Side-chain changes in a minibinder against a fungal P-loop hydrolase

The target is a P-loop containing nucleoside triphosphate hydrolase protein from Dothideomycetes. Its site combines an exposed strand edge, the loop that follows it and a neighbouring helix face.

Target sequence: MEQRVADNYANLSKQKTGRDSPVEERPQHKHRYMIAIAGGPGSGKSTIAGDISERIRKDHKLSCSVVSVEGFMLPKADLDKMDDPEKAHARRGAEWTFDGKAMVDFIRRCRHQTEMEKQIRAPDFDEEAMDPHPHGEIVDVETQVLIFEGIYLLSDTEPWEEIQELVDDKWFVHVKPGLSRKRVAERRQNKGIEKDLDKCYQQYDESDGKNNAFITEHLGKVDLIIENNDEKGLHEPEK

Starting binder, 75 residues: MDFAGMSREERREFLEKMAEDFPDLFGEVGDNGTTVIDLEKVKKVVSSFSPEDQGIYDDMIDVIAEVIMRRIERR

The predicted pose of the binder on its target:
Amino acid sequence: MEQRVADNYANLSKQKTGRDSPVEERPQHKHRYMIAIAGGPGSGKSTIAGDISERIRKDHKLSCSVVSVEGFMLPKADLDKMDDPEKAHARRGAEWTFDGKAMVDFIRRCRHQTEMEKQIRAPDFDEEAMDPHPHGEIVDVETQVLIFEGIYLLSDTEPWEEIQELVDDKWFVHVKPGLSRKRVAERRQNKGIEKDLDKCYQQYDESDGKNNAFITEHLGKVDLIIENNDEKGLHEPEK
Amino acid sequence: MDFAGMSREERREFLEKMAEDFPDLFGEVGDNGTTVIDLEKVKKVVSSFSPEDQGIYDDMIDVIAEVIMRRIERR
Repeated sequence: MEQRVADNYANLSKQKTGRDSPVEERPQHKHRYMIAIAGGPGSGKSTIAGDISERIRKDHKLSCSVVSVEGFMLPKADLDKMDDPEKAHARRGAEWTFDGKAMVDFIRRCRHQTEMEKQIRAPDFDEEAMDPHPHGEIVDVETQVLIFEGIYLLSDTEPWEEIQELVDDKWFVHVKPGLSRKRVAERRQNKGIEKDLDKCYQQYDESDGKNNAFITEHLGKVDLIIENNDEKGLHEPEK
Repeated sequence: MDFAGMSREERREFLEKMAEDFPDLFGEVGDNGTTVIDLEKVKKVVSSFSPEDQGIYDDMIDVIAEVIMRRIERR
């Protein structure tokens, strides 16, 4: 029984993967193309990832899904358990406020996905709760292109450094530091998070700016850089 | 140019011609093979095909998507 089932599965998945062997060392998954897109605050990486995935589906007839690192943020309850909870909440978005290990494990799981695991559910971020939510995007085993987007995906620090070997392409969306500061501060004001623009800039300097510095200091290998410095670039759709 | 109306082969040919005429869009930069796409330069080139502001963003996204597709097909 077990041998016959294993033989039938191997025959059905001969071009995809073998369940009984290390998938990382076999090229059977070359049909799935996995891309990591990183970029600092205000870079527009989420908009770029979403719009690219739609073009891949619509114009190139390939199935494509996007998985955001935001689903891997540590929940507020976990920030409350840290040594300095006020700092943890104020610095939410910093590298250490993400479950980087869980993100790496998820990417690895997608790299080795087989017909034995037809659907993998990613977590997502609940904008109303401002907290992660376990029922996000479904990655189907037949998905041909996977885009992972997140601030730290190309960092050369543990655990993020493992992503370098798991994906086929590594993209960085770069924005000049001054433009990043302006975009993020104005977005906070426009969303009503803080009405005083000077305070929005201060809030950037106290957190997002430090996150940008971390990314710059720890940027690993990059295959493609997208310079997104146009004032109306890909972060604001034209109408 | 309307990428939505092009076949897959037509888009590939278009990008090859753009690489010849506008190498700054698609040329490799750096010794380790890192490619740089400057969206201000892409916008400048795309604006020469679509002189109106409408659709420029979509055309820039289409260029980036074609870059991805070329990279996928090279693998």

All structures and binding effects here are computed, not measured, and may be mistaken. In the starting design, binder Thr35 and Ile37 pair through their backbones with the target strand around Ile225. The binder's second helix meets the target loop at Asp230, while its third lies across target Ile52, Arg55 and Trp171. This design is the first lead, and each variant is made from the current lead and compared with it.

With p.Thr35Leu + p.Ile64Asn, predicted association deteriorates sharply. No reliable bound arrangement emerges. In the lead, binder Thr35 pairs with target Asp223 and Ile225, and binder Ile64 rests on target Ile52 and Trp171. Leucine favors strands less than threonine, and asparagine is a polar partner for a hydrophobic patch, so either change could be responsible.

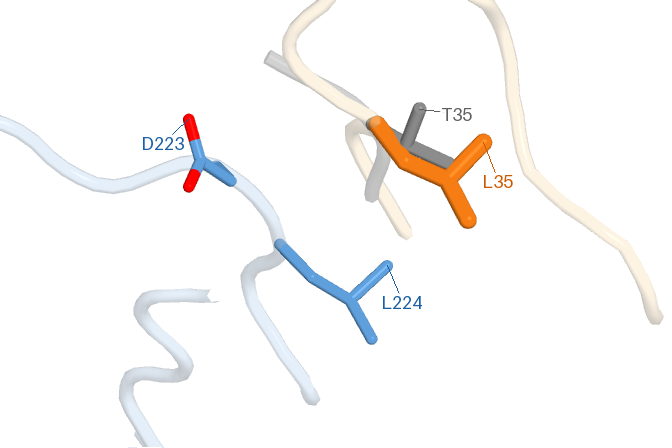
The p.Thr35Leu change, laid onto the lead's pose near target Asp223 and Leu224, with the old side chain gray, the new one orange and target residues blue. Here and below, any dashes link polar atoms that lie close in one sampled model; the discussion ignores those that don't recur across predictions.

The predicted binding call for p.Asp53Asn + p.Glu66Asp is a loss. Binder position 53 lies in a loop with no lasting target contact, and position 66 only grazes target His60, before and after. The contacts do not explain the result.

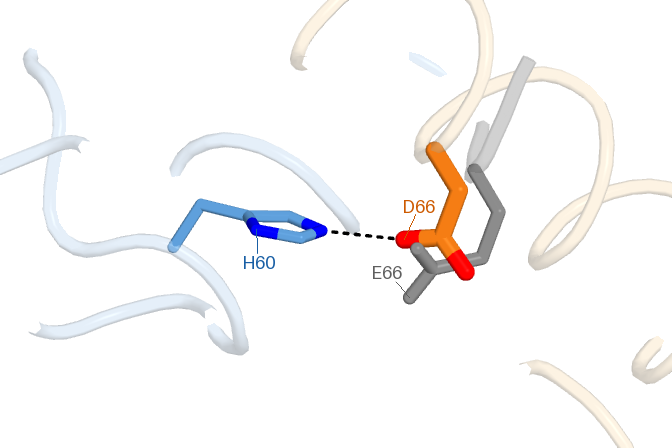
The p.Glu66Asp change beside target His60.

If p.Val36Ile is made, binding is likely to be better. The larger strand residue only brushes target Ile225 and Glu227, whereas valine lay against Ile225. Nearby, binder Thr34 gains contact with target Val222 and Leu224, so the benefit may come from how the strand settles. This variant becomes the lead.

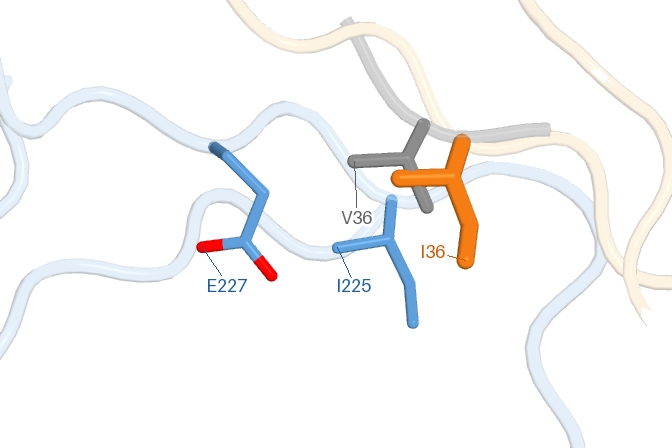
The p.Val36Ile change with target Ile225 and Glu227.

The p.Glu16Ala + p.Ala65Val variant is predicted to engage the target more strongly than the current lead. In the binder's third helix, Val65 keeps alanine's contact with target Arg55 and also reaches Ile52, plausibly filling hydrophobic space. In its first helix, Ala16 now touches target Met1, and Arg12 forms a salt bridge with target Asp59. The credit cannot be divided, and both changes are carried forward.

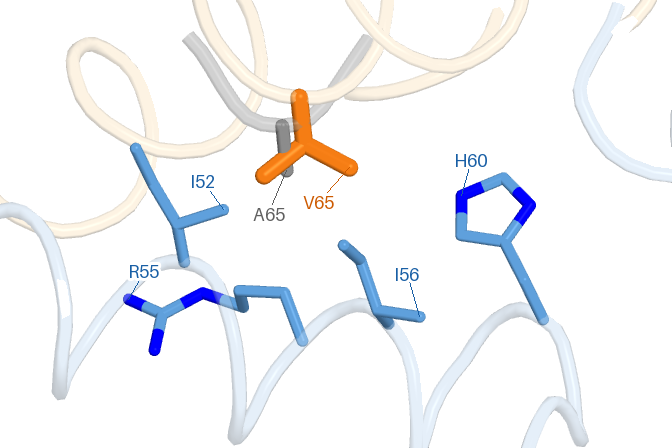
The p.Ala65Val change among target Ile52, Arg55, Ile56 and His60.

Against the target, the p.Glu13Val form is expected to perform on a par with the current lead. Neither side chain at this first-helix position holds a target contact. The bridge from binder Arg12 to target Asp59 disappears, which suggests it is dispensable. The lead is unchanged.

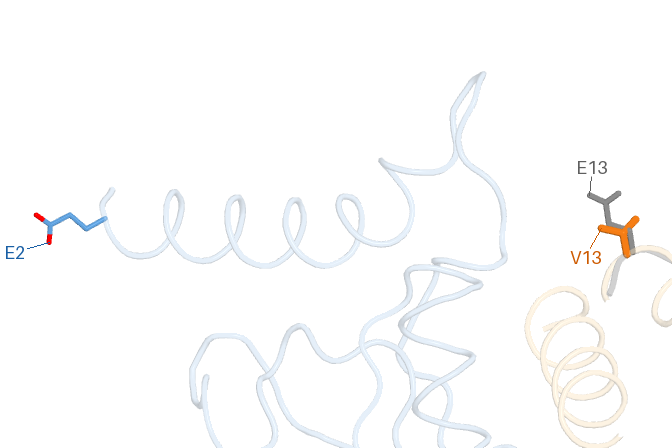
The p.Glu13Val change near target Glu2.

Should the binder carry p.Thr34Lys, its predicted affinity falls. Binder Thr34 touches target Val222 and Ile225 and hydrogen-bonds to the Val222 backbone, while lysine retains only Ile225. A long, flexible side chain may sit poorly at this end of the paired strand.

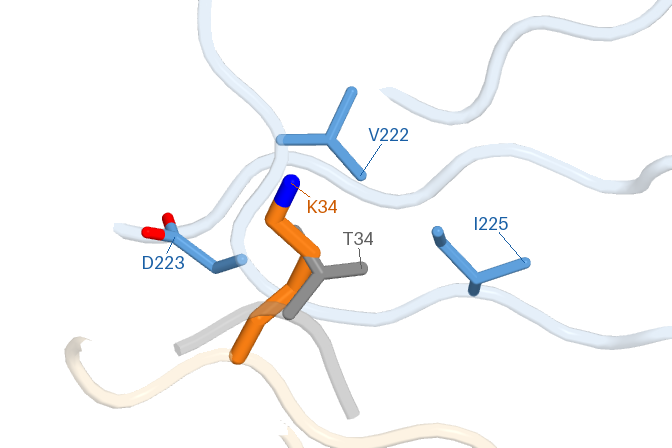
The p.Thr34Lys change with target Val222, Asp223 and Ile225, the old binder laid onto the new pose.

With p.Glu40Asp + p.Lys43Glu + p.Arg70His + p.Arg71Gln, modelled association deteriorates greatly. Binder Glu43 replaces a salt bridge to target Asp230 with a like charge, and Asp40 stays near that same acid without glutamate's packing. Binder Gln71 gives up the bridge to target Asp169, and the one from binder Arg75 to target Asp168 also goes. Position 70 stays off the interface. Poorer charge matching at both ends of the site is a likely cause.

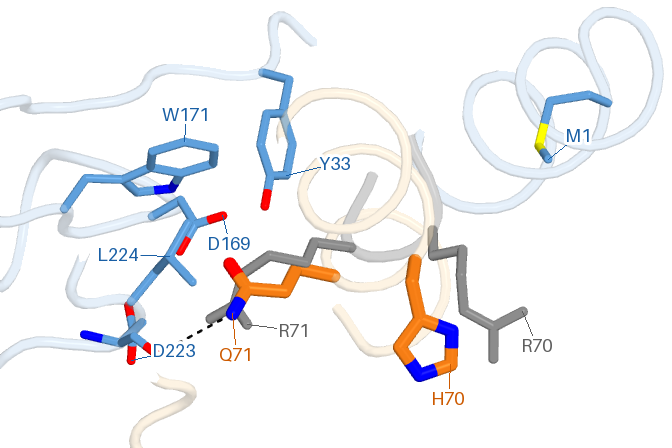
The p.Arg71Gln and p.Arg70His changes near target Tyr33, Asp169 and Trp171.

For p.Glu20Met + p.Glu40Ala + p.Lys43Glu + p.Asp58Gln, the computed binding call is a loss. Binder Glu43 again faces target Asp230, although Ala40 removes the other acid there, along with most of its contact. Neutral binder Gln58 cannot keep aspartate's salt bridge to target Arg55. A new contact between binder Met20 and target Met1 apparently does not compensate.

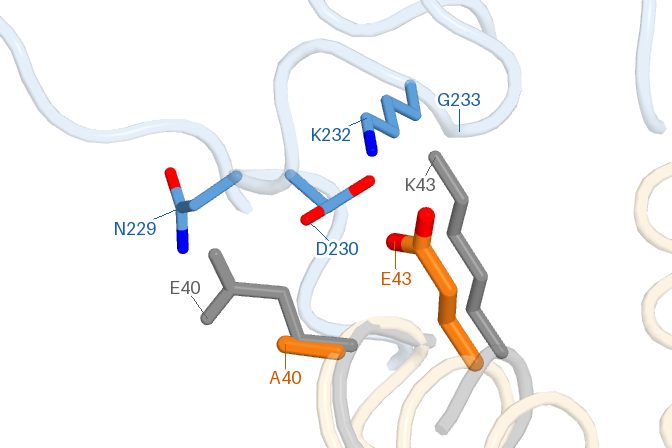
The p.Lys43Glu and p.Glu40Ala changes beside target Asn229, Asp230 and Lys232.

If p.Val65Gln + p.Met69Val is introduced, binding is likely to be far poorer. The variant finds no dependable placement on the target. In the lead, binder Val65 covers target Ile52 and Arg55, and binder Met69 reaches target Val5, His60 and Leu62. A polar amide at the first position and a shorter, branched side chain at the second could each undermine the third helix's hydrophobic face.

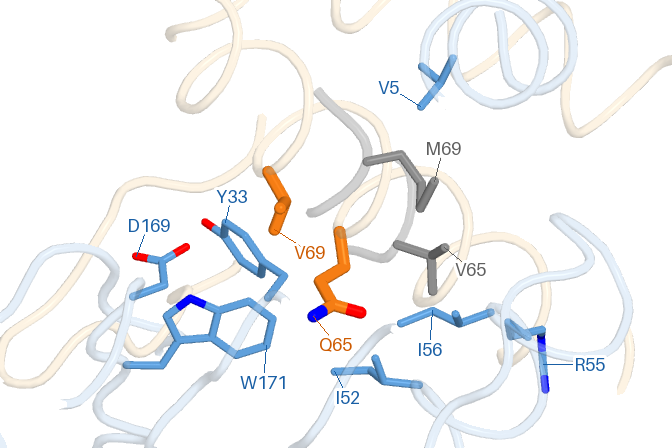
The p.Val65Gln and p.Met69Val changes, laid onto the lead's pose near target Val5, Ile52, Arg55 and Ile56.

The p.Glu73Lys variant is modelled as engaging the target about as strongly as the current lead. Late in the third helix, binder Glu73 hydrogen-bonds to target Asn8, whereas lysine finds no regular partner. That bond seems to contribute little, and the lead stays.

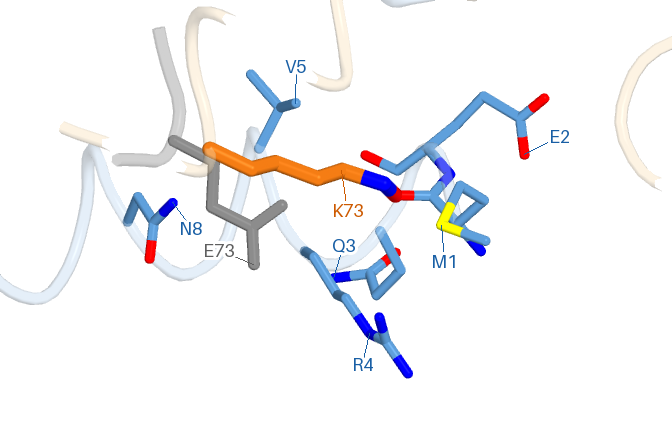
The p.Glu73Lys change near target Arg4, Val5 and Asn8.

The p.Thr34Tyr + p.Ile37Tyr + p.Met60Val + p.Ile72Leu form is predicted to perform worse against the target than the current lead. The binder docks differently. Its Tyr34 leaves target Val222 for Met1, Ile48, Ile226 and Asn228, and its Tyr37 keeps backbone pairing with target Ile225 but not Glu227. Binder position 60 loses target Leu234, while position 72 moves from target Tyr33 to His174 and Glu227. Bulky rings on the strand may drive the shift, though no change is tested alone.

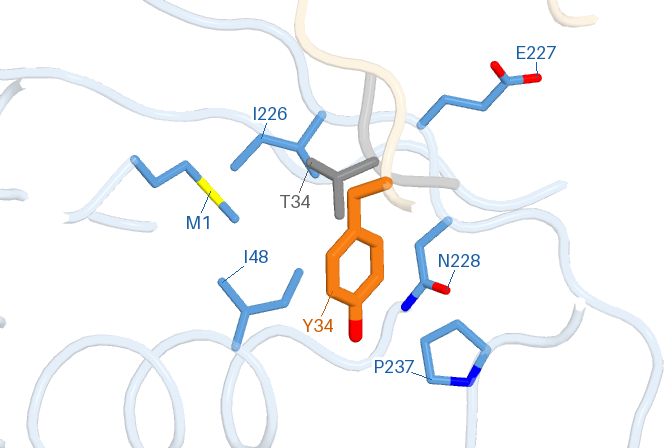
The p.Thr34Tyr change with target Met1, Ile48, Ile226 and Asn228, the old binder laid onto the new pose.

Should p.Gly33Ser be made, affinity is expected to fall. Both residues, just ahead of the binder's paired segment, merely skim target Asp223. Binder Arg71 stops packing against target Asp169, but the local contacts offer no explanation. Glycine may allow a backbone shape that serine disfavors.

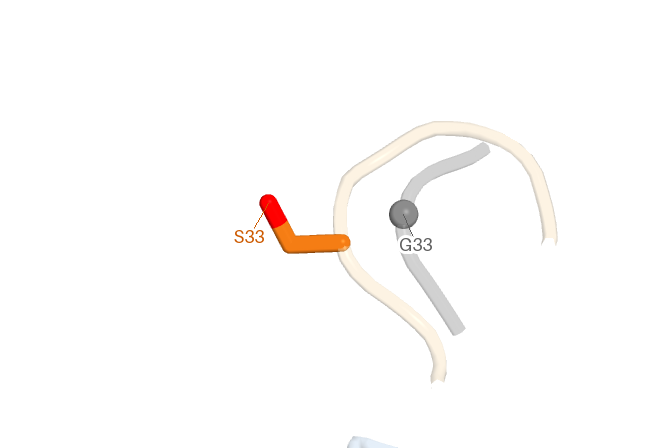
The p.Gly33Ser change, with no target residue close enough to be drawn.

With p.Leu39Gln, association seems to deteriorate in the prediction. Binder Leu39, at the start of the second helix, nestles against target Ile226, Asn228 and Leu234. Glutamine keeps the backbone bond to target Glu227 but turns to Asp230, hydrogen-bonding to its backbone. The new polar bond appears to be a poor exchange for hydrophobic burial.

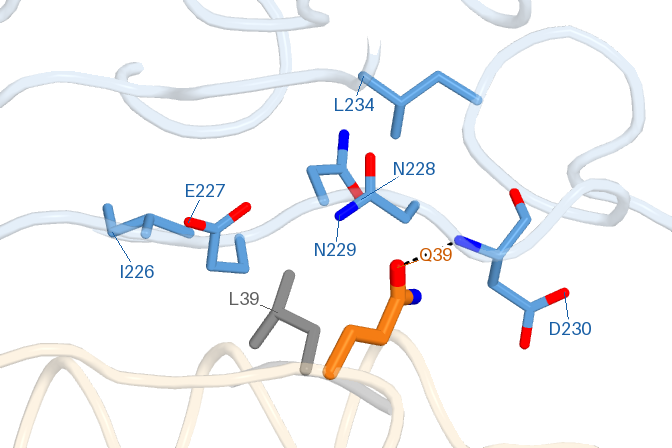
The p.Leu39Gln change among target Ile226, Glu227, Asp230 and Leu234.

The predicted binding call for p.Arg75Lys is essentially no change. The binder's last residue still lies against target Tyr33 but loses its salt bridge to Asp168. An exposed ion pair at a chain end is probably worth little, and the lead keeps arginine.

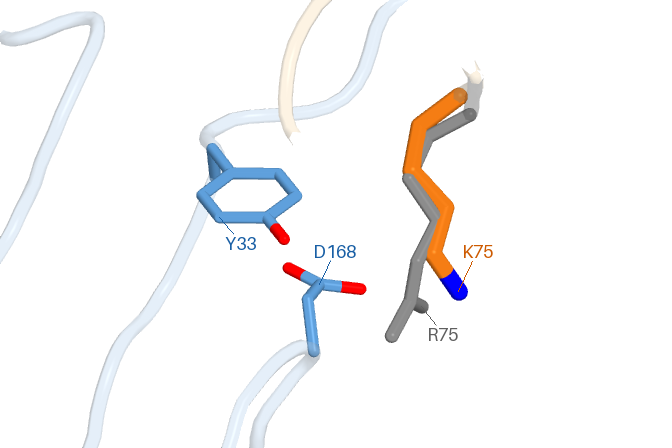
The p.Arg75Lys change with target Tyr33 and Asp168, the old binder laid onto the new pose.

If the binder takes p.Thr35Met + p.Glu66Lys, binding is likely to be poorer. Binder Met35 preserves the strand pairing and the contact with target Leu224, while position 66 loses only a glancing touch on target Met1. Binder Arg8 and Arg12 lose contacts with target Asp59. Weaker strand preference or the charge reversal might matter, but the cause is unresolved.

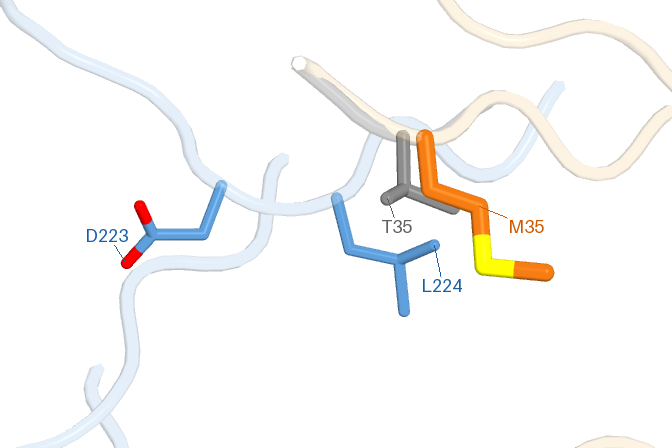
The p.Thr35Met change beside target Asp223 and Leu224.

The p.Ala19Ile + p.Ile72Met variant is predicted to engage the target more strongly than the current lead. Binder Met72 keeps isoleucine's contact with target Tyr33 and extends to Val145, as suits a longer, flexible hydrophobic chain. Position 19 stays clear of the target, although it could act through the binder's own fold. Both changes join the lead.

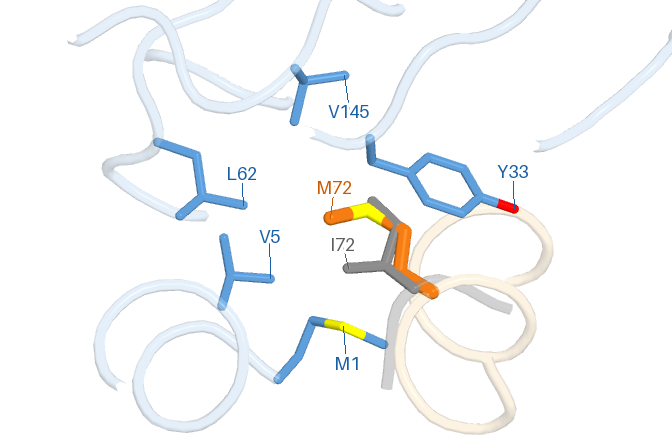
The p.Ile72Met change with target Tyr33, Leu62 and Val145.

Against the target, the p.Gly27Val + p.Thr34Asp + p.Lys43Arg + p.Ile68Leu form is expected to perform better than the current lead. Binder Arg43 keeps the salt bridge to target Asp230 and adds a hydrogen bond to the Lys232 backbone, as its broad guanidinium group permits. Binder Leu68 trades target Ile52 for Tyr33 while retaining Ile35 and Trp171. Binder Asp34 touches only target Asp223, so threonine's bond to Val222 is evidently not essential. Val27, in a binder loop, makes no lasting contact. All four changes are kept, with their separate effects unknown.

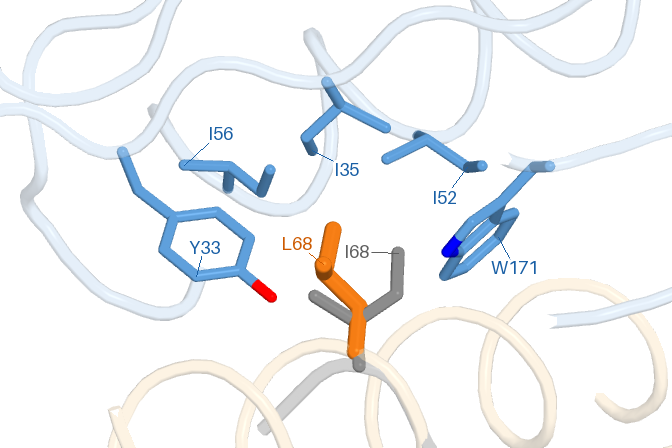
The p.Ile68Leu change among target Tyr33, Ile35, Ile52 and Trp171.

This last variant is the best overall, with a confidently modelled interface and far better predicted binding than the start.

Final binder: MDFAGMSREERREFLAKMIEDFPDLFVEVGDNGDTIIDLEKVRKVVSSFSPEDQGIYDDMIDVIVEVLMRRMERR

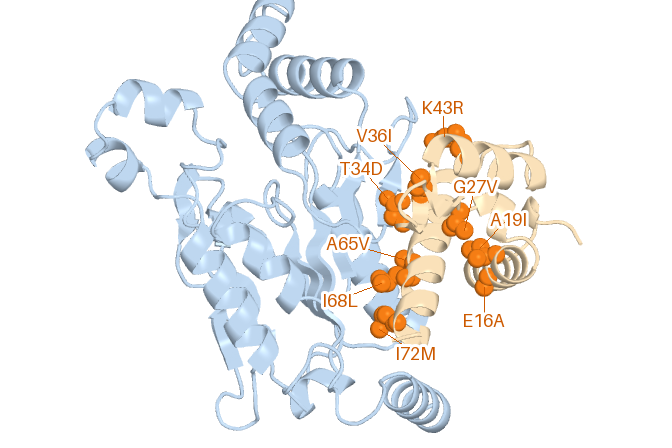
The final complex, with the target pale blue, the binder pale orange and side chains that differ from the start as orange spheres.

The predictions favor a binder whose positions 35 and 37 pair with the target strand from Asp223 to Glu227, followed by leucine at 39 against target Ile226 and Leu234. On that binder strand they favor Gly33, a short side chain at 34 and branched residues at 35 to 37. The third helix does best with a hydrophobic face of Ile64, Val65, Leu68, Met69 and Met72, covering target Ile52, Trp171, Tyr33, Leu62 and Val145.

Around this core, the favored designs place a positive binder residue at 43 opposite target Asp230, binder Arg71 opposite target Asp169 and binder Asp58 opposite target Arg55, although these are varied only alongside other changes. The polar contacts of binder positions 12, 73 and 75 seem to matter less. The predictions argue against polar amides at binder position 39 and, less directly, at 64 and 65, against long or bulky side chains on the paired strand, and against an acid at 43.